# Side-chain swaps in a minibinder against adenosylcobinamide kinase

A surface that mixes charged and greasy side chains poses an awkward problem: a binder has to cover the hydrophobic groups without stranding the charges away from water. This site, on adenosylcobinamide kinase/adenosylcobinamide-phosphate guanylyltransferase from Bacillaceae, presented that mixture across several helices and loops. All structures and binding effects described here were computed, not measured.

Target sequence: MQLVIGGAFSGKRKWVRETYGNCSWISAYNGDRIEDWETKWEKNTTLVLEGWEQWISSELEKGDTINEIRNEINVFFLRLLEEERNRNSQITLIMLEIGKGIVPLQKDERSLRDLSGWIAQDAASLSTEVYYMWNGLSKRMK

Starting minibinder, 66 residues: SFGFLTERQKKKQKEYKKIVKEMLKENGLEEKFEDFLEMIFLMFVSGTKEELIKALKEFIEIIKNQ

Computed backbone of the complex, before any changes:
Amino acid sequence: MQLVIGGAFSGKRKWVRETYGNCSWISAYNGDRIEDWETKWEKNTTLVLEGWEQWISSELEKGDTINEIRNEINVFFLRLLEEERNRNSQITLIMLEIGKGIVPLQKDERSLRDLSGWIAQDAASLSTEVYYMWNGLSKRMK
Amino acid sequence: SFGFLTERQKKKQKEYKKIVKEMLKENGLEEKFEDFLEMIFLMFVSGTKEELIKALKEFIEIIKNQ
């Protein structure tokens, strides 16, 4: 499983499209539901999941605790790893680094920033490759 | 379960996407819409429509001056 992380306008989406060829996309930015991931994952494509901060923000709005949200997402990451092995195909996570880049974060969004950061650390731990995006350039971190 | 937006988020997302598309079109930047997705969604979590428009104008000026 690969993690691609960086601030807004860092070139994450473009780099993923150019690096992995044919992709099946699950995007919170298009209102996609993560539960559709198995049916939307086309044969011989890389599955890409993006907009994690939107899904995390939704869970915080529902009133779930930070620990509940983090645990649920980690269980899902383990499910992704199992299916990646079963299909012999790859999964790429695209995560926004909140508070970095040219888009400012509002002061009252500390929980979203902190939880998103912890989930990105969890994803990085579970991923075999981690790429940091900055100004359209990628750096392999793991 | 997780991995879906609330109805409030969906409504706000639709409204803000429309605003951003129109402003990008007015500035000849329609092809940049996907590059603005992350900004749109950060701003709608806690921002007002007026704050979105102000931030979008600032970022459009940055892009035009590159």
């Amino acid at each position: 499983m690969q993690l691609v992380i960086g601030g807004a306008f860092s070139g994450k989406r473009k780099w993923v499209r150019e690096t992995y060829g044919n992709c099946s996309w699950i995007s919170a930015y298009n209102g996609d539901r993560i539960e559709d991931w198995e049916t939307k994952w086309e044969k011989n494509t890389t599955l890409v999941l993006e907009g994690w901060e939107q899904w995390i923000s939704s869970e915080l709005e529902k009133g779930d605790t930070i620990n509940e949200i983090r645990n649920e997402i980690n269980v899902f990451f383990l499910r992704l790893l199992e299916e990646e092995r079963n299909r012999n195909s790859q999964i790429t996570l695209i995560m926004l680094e909140i508070g970095k880049g040219i888009v400012p974060l509002q002061k009252d969004e500390r929980s979203l920033r902190d939880l998103s950061g912890w989930i990105a650390q969890d994803a990085a731990s579970l991923s075999t490759e981690v790429y940091y995006m900055w100004n359209g350039l990628s750096k392999r971190m793991k | 379960s997780f991995g879906f937006l609330t109805e409030r988020q969906k409504k706000k997302q639709k409204e803000y996407k429309k605003i951003v598309k129109e402003m990008l079109k007015e500035n000849g930047l329609e092809e940049k819409f996907e590059d603005f997705l992350e900004m749109i969604f950060l701003m709608f979590v806690s921002g007002t429509k007026e704050e979105l428009i102000k931030a979008l104008k600032e970022f459009i000026e940055i892009i035009k001056n590159q």

Each candidate carried one swap and was compared with the best design so far. The starting binder could not be placed reliably on the target, so its contacts were unknown.

## Q to V at position 13

The first swap put a branched hydrocarbon in place of Q13, in the binder's first helix. Predicted recognition of the target was poorer. No dependable pose emerged to explain why.

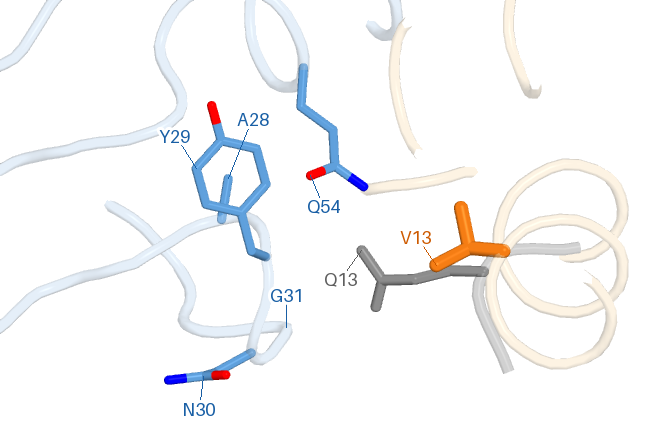
Q to V at position 13, with the old side chain gray, the new one orange, and target residues including Y29 and Q54 blue. Only one of the repeated predictions is pictured each time, with dashes for its possible hydrogen bonds; the discussion ignores those that don't recur across predictions.

## T to Q at position 6

T6, in the binder's N-terminal loop, became a longer polar residue. This candidate's modelled binding paralleled that of the start, which was retained. Its placement stayed uncertain.

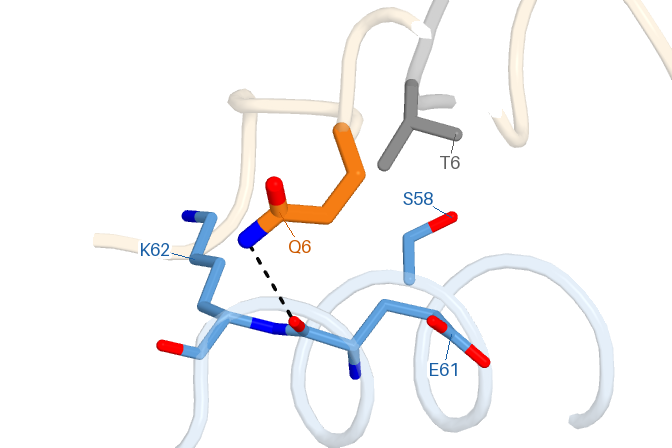
T to Q at position 6, with target S58, E61 and K62.

## Q to I at position 13

Binder Q13 became isoleucine. Against the target, this candidate was predicted to perform worse than the start. It had no reliable pose, but isoleucine and valine both lack glutamine's amide and are less suited to helices, either of which may have mattered.

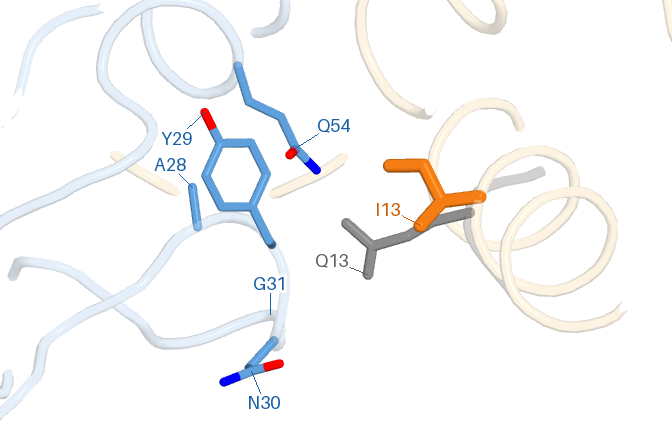
Q to I at position 13, with target Y29 and Q54.

## E to N at position 38

E38, in the binder's second helix, became a shorter, neutral amide. The binder carrying this swap underperformed the start in predicted binding. There were no trustworthy contacts to interpret.

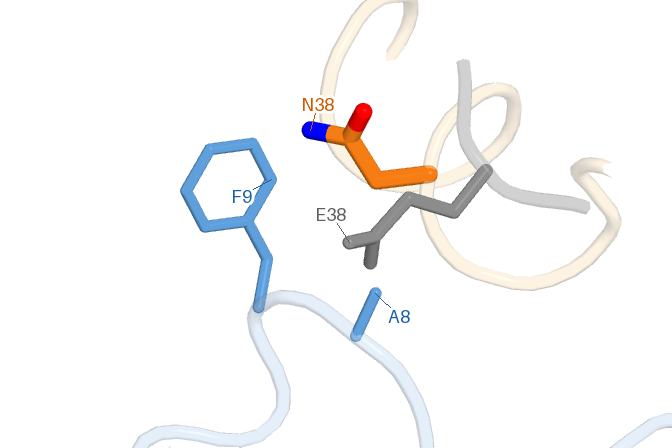
E to N at position 38, with the old binder overlaid on the new pose beside target A8 and F9.

## E to L at position 38

The same glutamate became hydrophobic leucine. This candidate was expected to bind more loosely than the start. Its pose was also unsettled, though the two losses hinted that the carboxylate was useful.

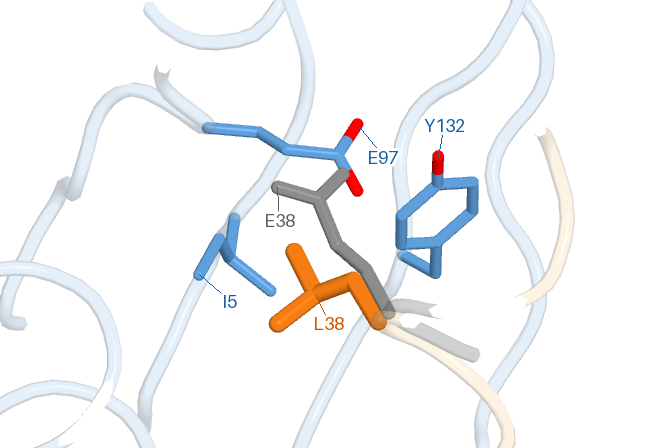
E to L at position 38, with the old binder overlaid on the new pose beside target I5, E97 and Y132.

## G to Y at position 3

Flexible G3 in the binder's loop gave way to an aromatic residue. Computed recognition was poorer than for the start. The pose remained doubtful, leaving the cause open.

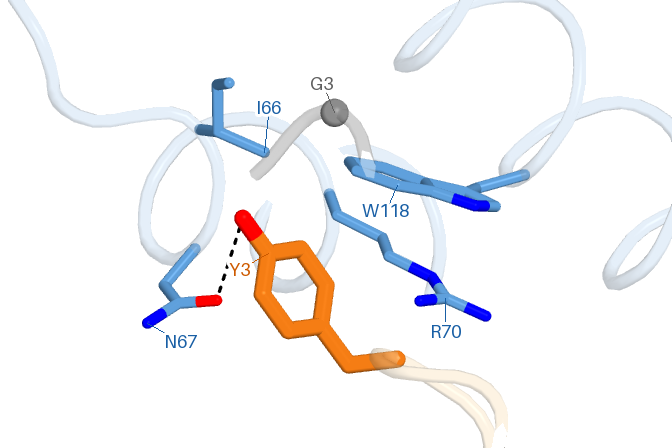
G to Y at position 3, with the old binder overlaid on the new pose beside target I66, R70 and W118.

## F to I at position 4

Binder F4 lost its ring but stayed hydrophobic. Predicted binding was about level with the start, which remained the best design so far. The binder still lacked a convincing placement.

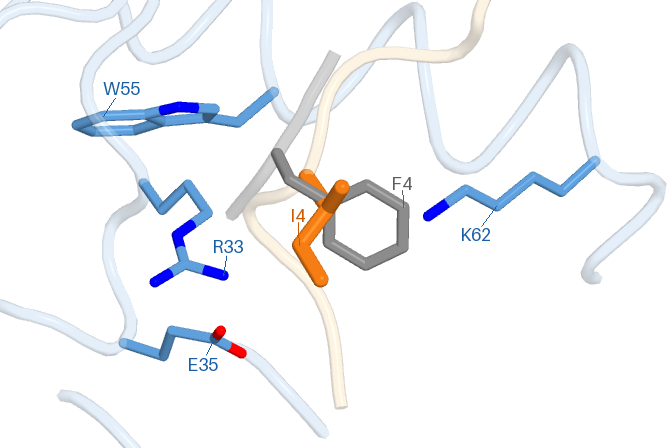
F to I at position 4, with target R33, E35, W55 and K62.

## F to K at position 4

Binder F4 next became a flexible, positively charged lysine. This candidate performed far better than the start in the predictions, and the swap was carried forward.

A credible pose now appeared, with K4 lying against target R33 and its backbone hydrogen-bonding to target S58. Lysine and arginine are both positive, so that contact was no salt bridge. Since isoleucine had made little difference, a water-compatible side chain may have been what let the loop settle on this polar surface.

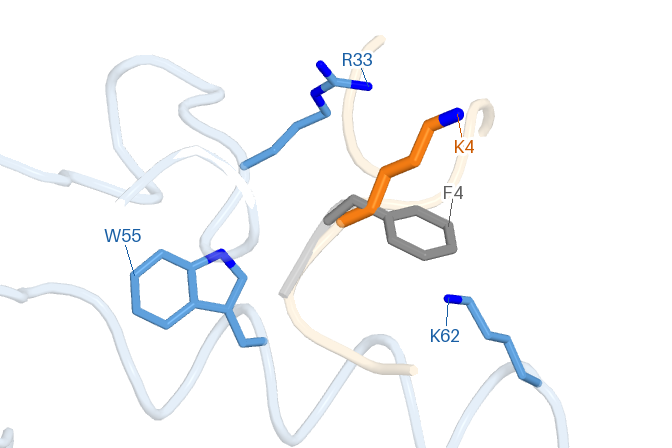
F to K at position 4, with target R33, W55 and K62.

## F to N at position 41

F41, in the binder's second helix, nestled among target E53, Q54, S57 and L112. The binder carrying asparagine there fell far below the best design so far in predicted binding. It could no longer be placed reliably, suggesting that the broad ring was an anchor that a small amide could not replace.

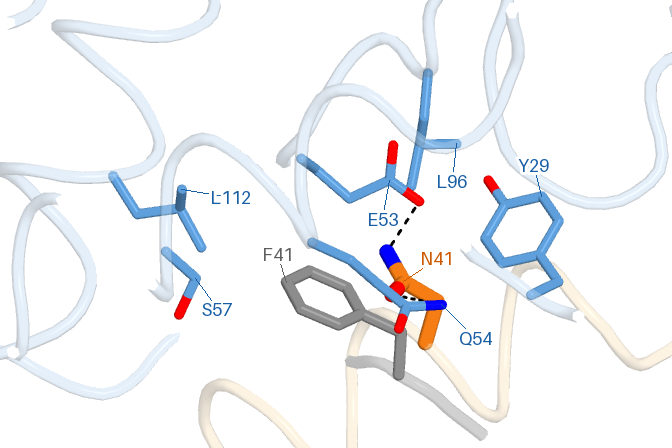
F to N at position 41, with target E53, Q54, S57 and L112.

## F to L at position 2

Binder F2 touched target I34, W52, E59, E72, I73 and F76, with a backbone hydrogen bond to E72. With leucine there, the prediction was for looser binding than the best design so far.

L2 reached only target E59, E72 and I73, and the loop's backbone bonds shifted from target I34 and E72 to E59 and K62. Leucine was probably too small to span the hydrophobic patch.

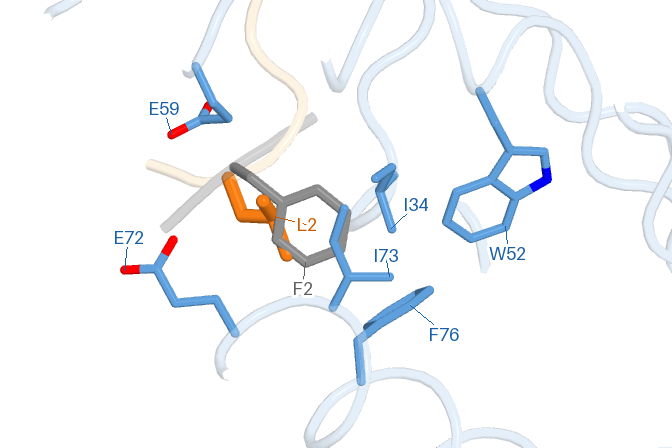
F to L at position 2, with target I34, W52, I73 and F76.

## L to F at position 42

Binder L42, resting on target L96 and I98, became phenylalanine. Modelled recognition was poorer than for the best design so far.

The ring kept both partners and added target V103, L105 and E109, but binder Q13 lost its hydrogen bond to target Q54, and binder E38 left target L96. Although other bonds to Q54 formed, the extra bulk may have disturbed the surrounding fit.

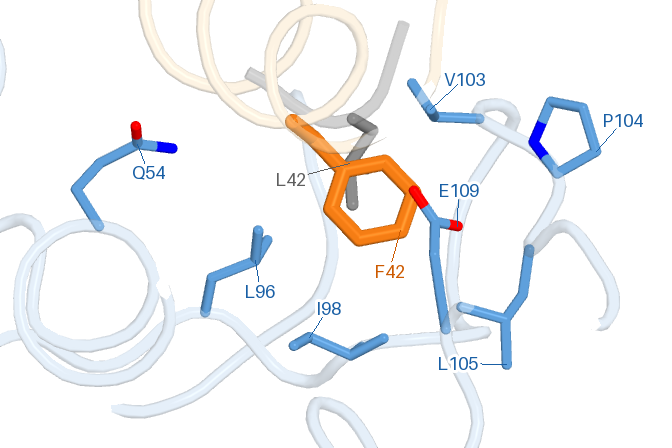
L to F at position 42, with target L96, I98, V103 and L105.

## L to W at position 37

Binder L37, which leaned on target Y29, became tryptophan. Predicted binding fell short of the best design so far. The indole found no partner beyond Y29, while binder F59 lost touch with target F9, so accommodating it may have shifted the helices.

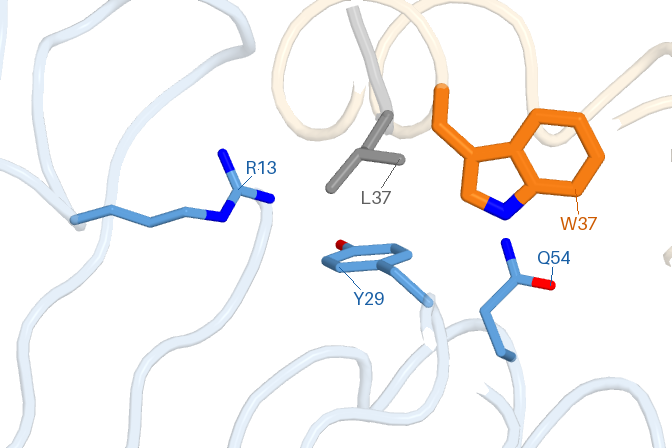
L to W at position 37, with target R13, Y29 and Q54.

## F to R at position 59

F59, in the binder's third helix, contacted target F9 and V103. With arginine there, the candidate was predicted to perform far better than the best design so far, and the swap was kept alongside K4.

R59 touched only target F9. In the binder's loop, the S1 backbone bonded to target K62 and the G3 backbone to target S58 and E59, while bonds to target E72 and contact with W52 were lost. Arginine can lie against a ring while keeping its charge hydrated, which may have suited this spot, but the local contacts did not explain so large a gain.

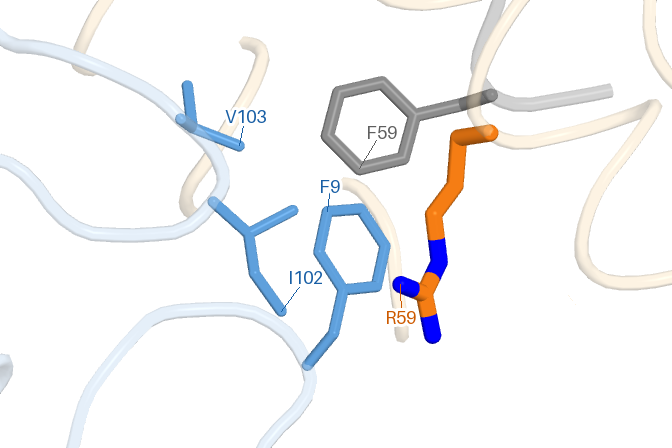
F to R at position 59, with target F9, I102 and V103.

## L to W at position 37

Binder L37 still rested on target Y29 in the updated design. The version carrying tryptophan underperformed that design by a wide margin in computed binding.

W37 again met only Y29. Some packing was gained elsewhere, but binder E34 lost its salt bridge to target R17, and binder G3 its bond to target S58. Losses in both backgrounds suggested that the indole was too bulky.

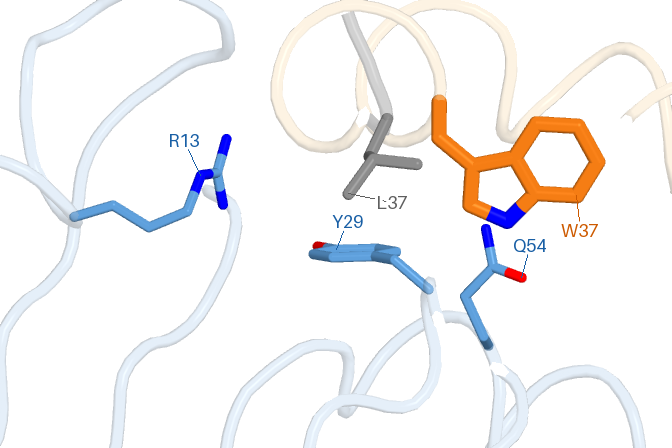
L to W at position 37, with target R13, Y29 and Q54.

## L to F at position 42

Binder L42, now touching only target L96, became phenylalanine. Binding was expected to be far looser than for the best design so far.

F42 added target I98 and L105, and binder E38 moved away from the like charge of target E53, but binder K4 lost its backbone bond to target K62. Again, wider contact apparently could not make up for a poorer fit.

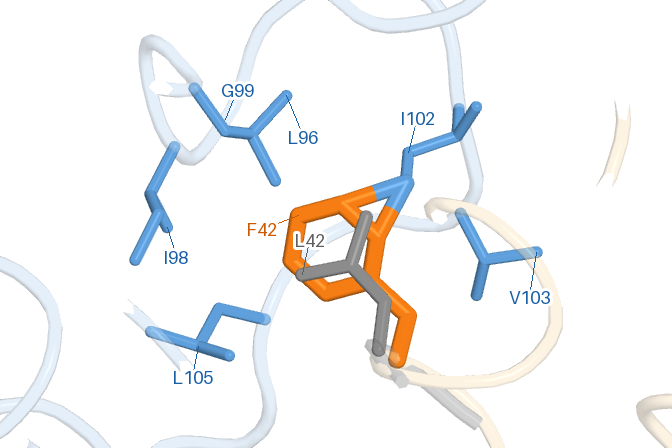
L to F at position 42, with target L96, I98 and L105.

## F to Q at position 44

F44, in the binder's second helix, only grazed target Q54. With glutamine there, predicted recognition was better, and this candidate became the best design so far.

Q44 made no lasting target contact. Binder Q9 gained a hydrogen bond to the backbone of target S57 and contact with S58. Binder E38 traded target A8 for Y29, and binder E34 lost its bridge to target R17. Replacing an underused hydrophobic ring with a polar group plausibly helped indirectly.

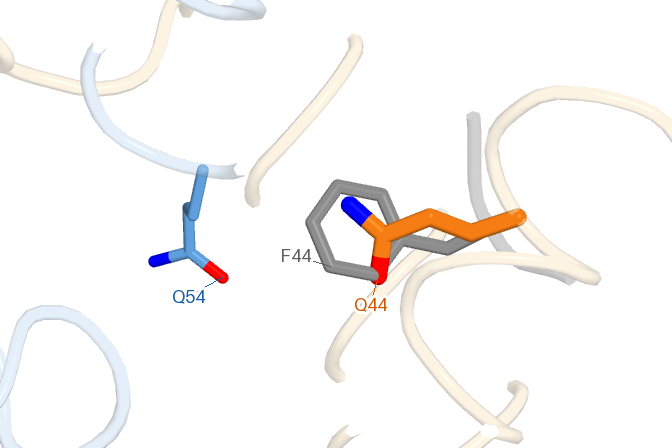
F to Q at position 44, with target Q54.

## V to L at position 45

Binder V45, seated against target E109 and L112, became leucine. Modelled binding trailed the best design so far.

L45 kept the same partners, but binder L42 lost target I98, and the binder's hydrogen bonds from G3 to target S58 and from Q9 to the target S57 backbone disappeared. Despite gains elsewhere, the longer side chain may have nudged the helix out of place.

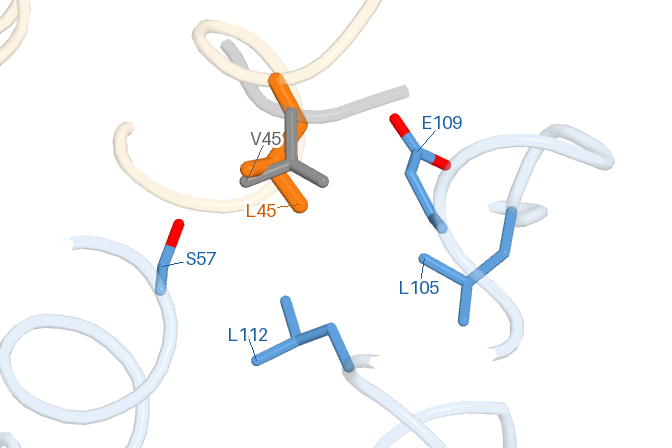
V to L at position 45, with target S57, L105, E109 and L112.

## V to N at position 45

Polar asparagine replaced the same valine against target E109 and L112. This candidate was predicted to perform worse than the best design so far.

N45 hydrogen-bonded to target S57 and E109 but gave up the packing on L112, and the binder's loop shifted back toward target E72. The new bonds probably did not repay the cost of taking an amide out of water.

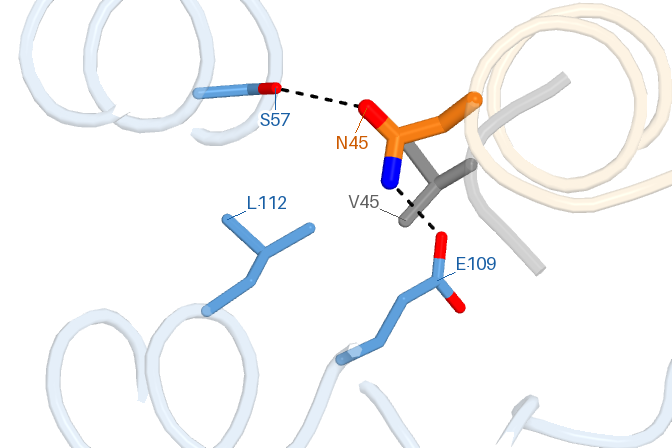
V to N at position 45, with target S57, E109 and L112.

## The overall best design

The best design combined F to K at position 4, F to Q at position 44 and F to R at position 59. It ranked far above the start in predicted binding, with a confidently modelled interface.

Final sequence: SFGKLTERQKKKQKEYKKIVKEMLKENGLEEKFEDFLEMIFLMQVSGTKEELIKALKERIEIIKNQ

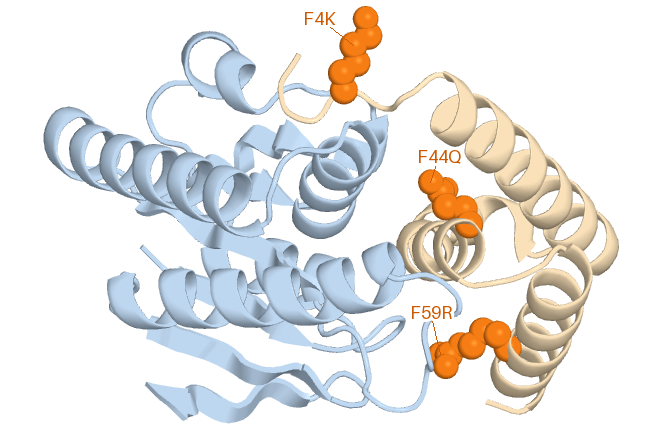
The whole final complex, with the target pale blue, the binder pale orange, and side chains that differ from the start as orange spheres.

## What this target wants from a binder

The predictions favored a closely sized hydrophobic face on the binder's second helix: aromatic F41 among target Y29, E53, Q54, S57 and L112, flanked by L37 on target Y29, L42 on target L96 and I98, and compact V45 on target E109 and L112. Binder F36, M39 and R59 gathered around target F9.

In the binder's loop, they favored aromatic F2 against target I34 and I73, followed by glycine and lysine, whose backbones bonded to target S58, E59 and K62. Polar partners completed the modelled interface. Binder Q9 and Q13 hydrogen-bonded to target S57 and Q54, and binder R8, E34 and E38 formed salt bridges with target E61, R13 and K12, respectively. Of these five, only Q13 and E38 were varied.

The predictions disfavored larger side chains at binder positions 37, 42 and 45, asparagine at 41 or 45, losing the ring at 2, branched hydrophobics at 13 and removing the charge at 38. They preferred phenylalanine where it was well surrounded, at 2 and 41, and charged or polar side chains at 4, 44 and 59.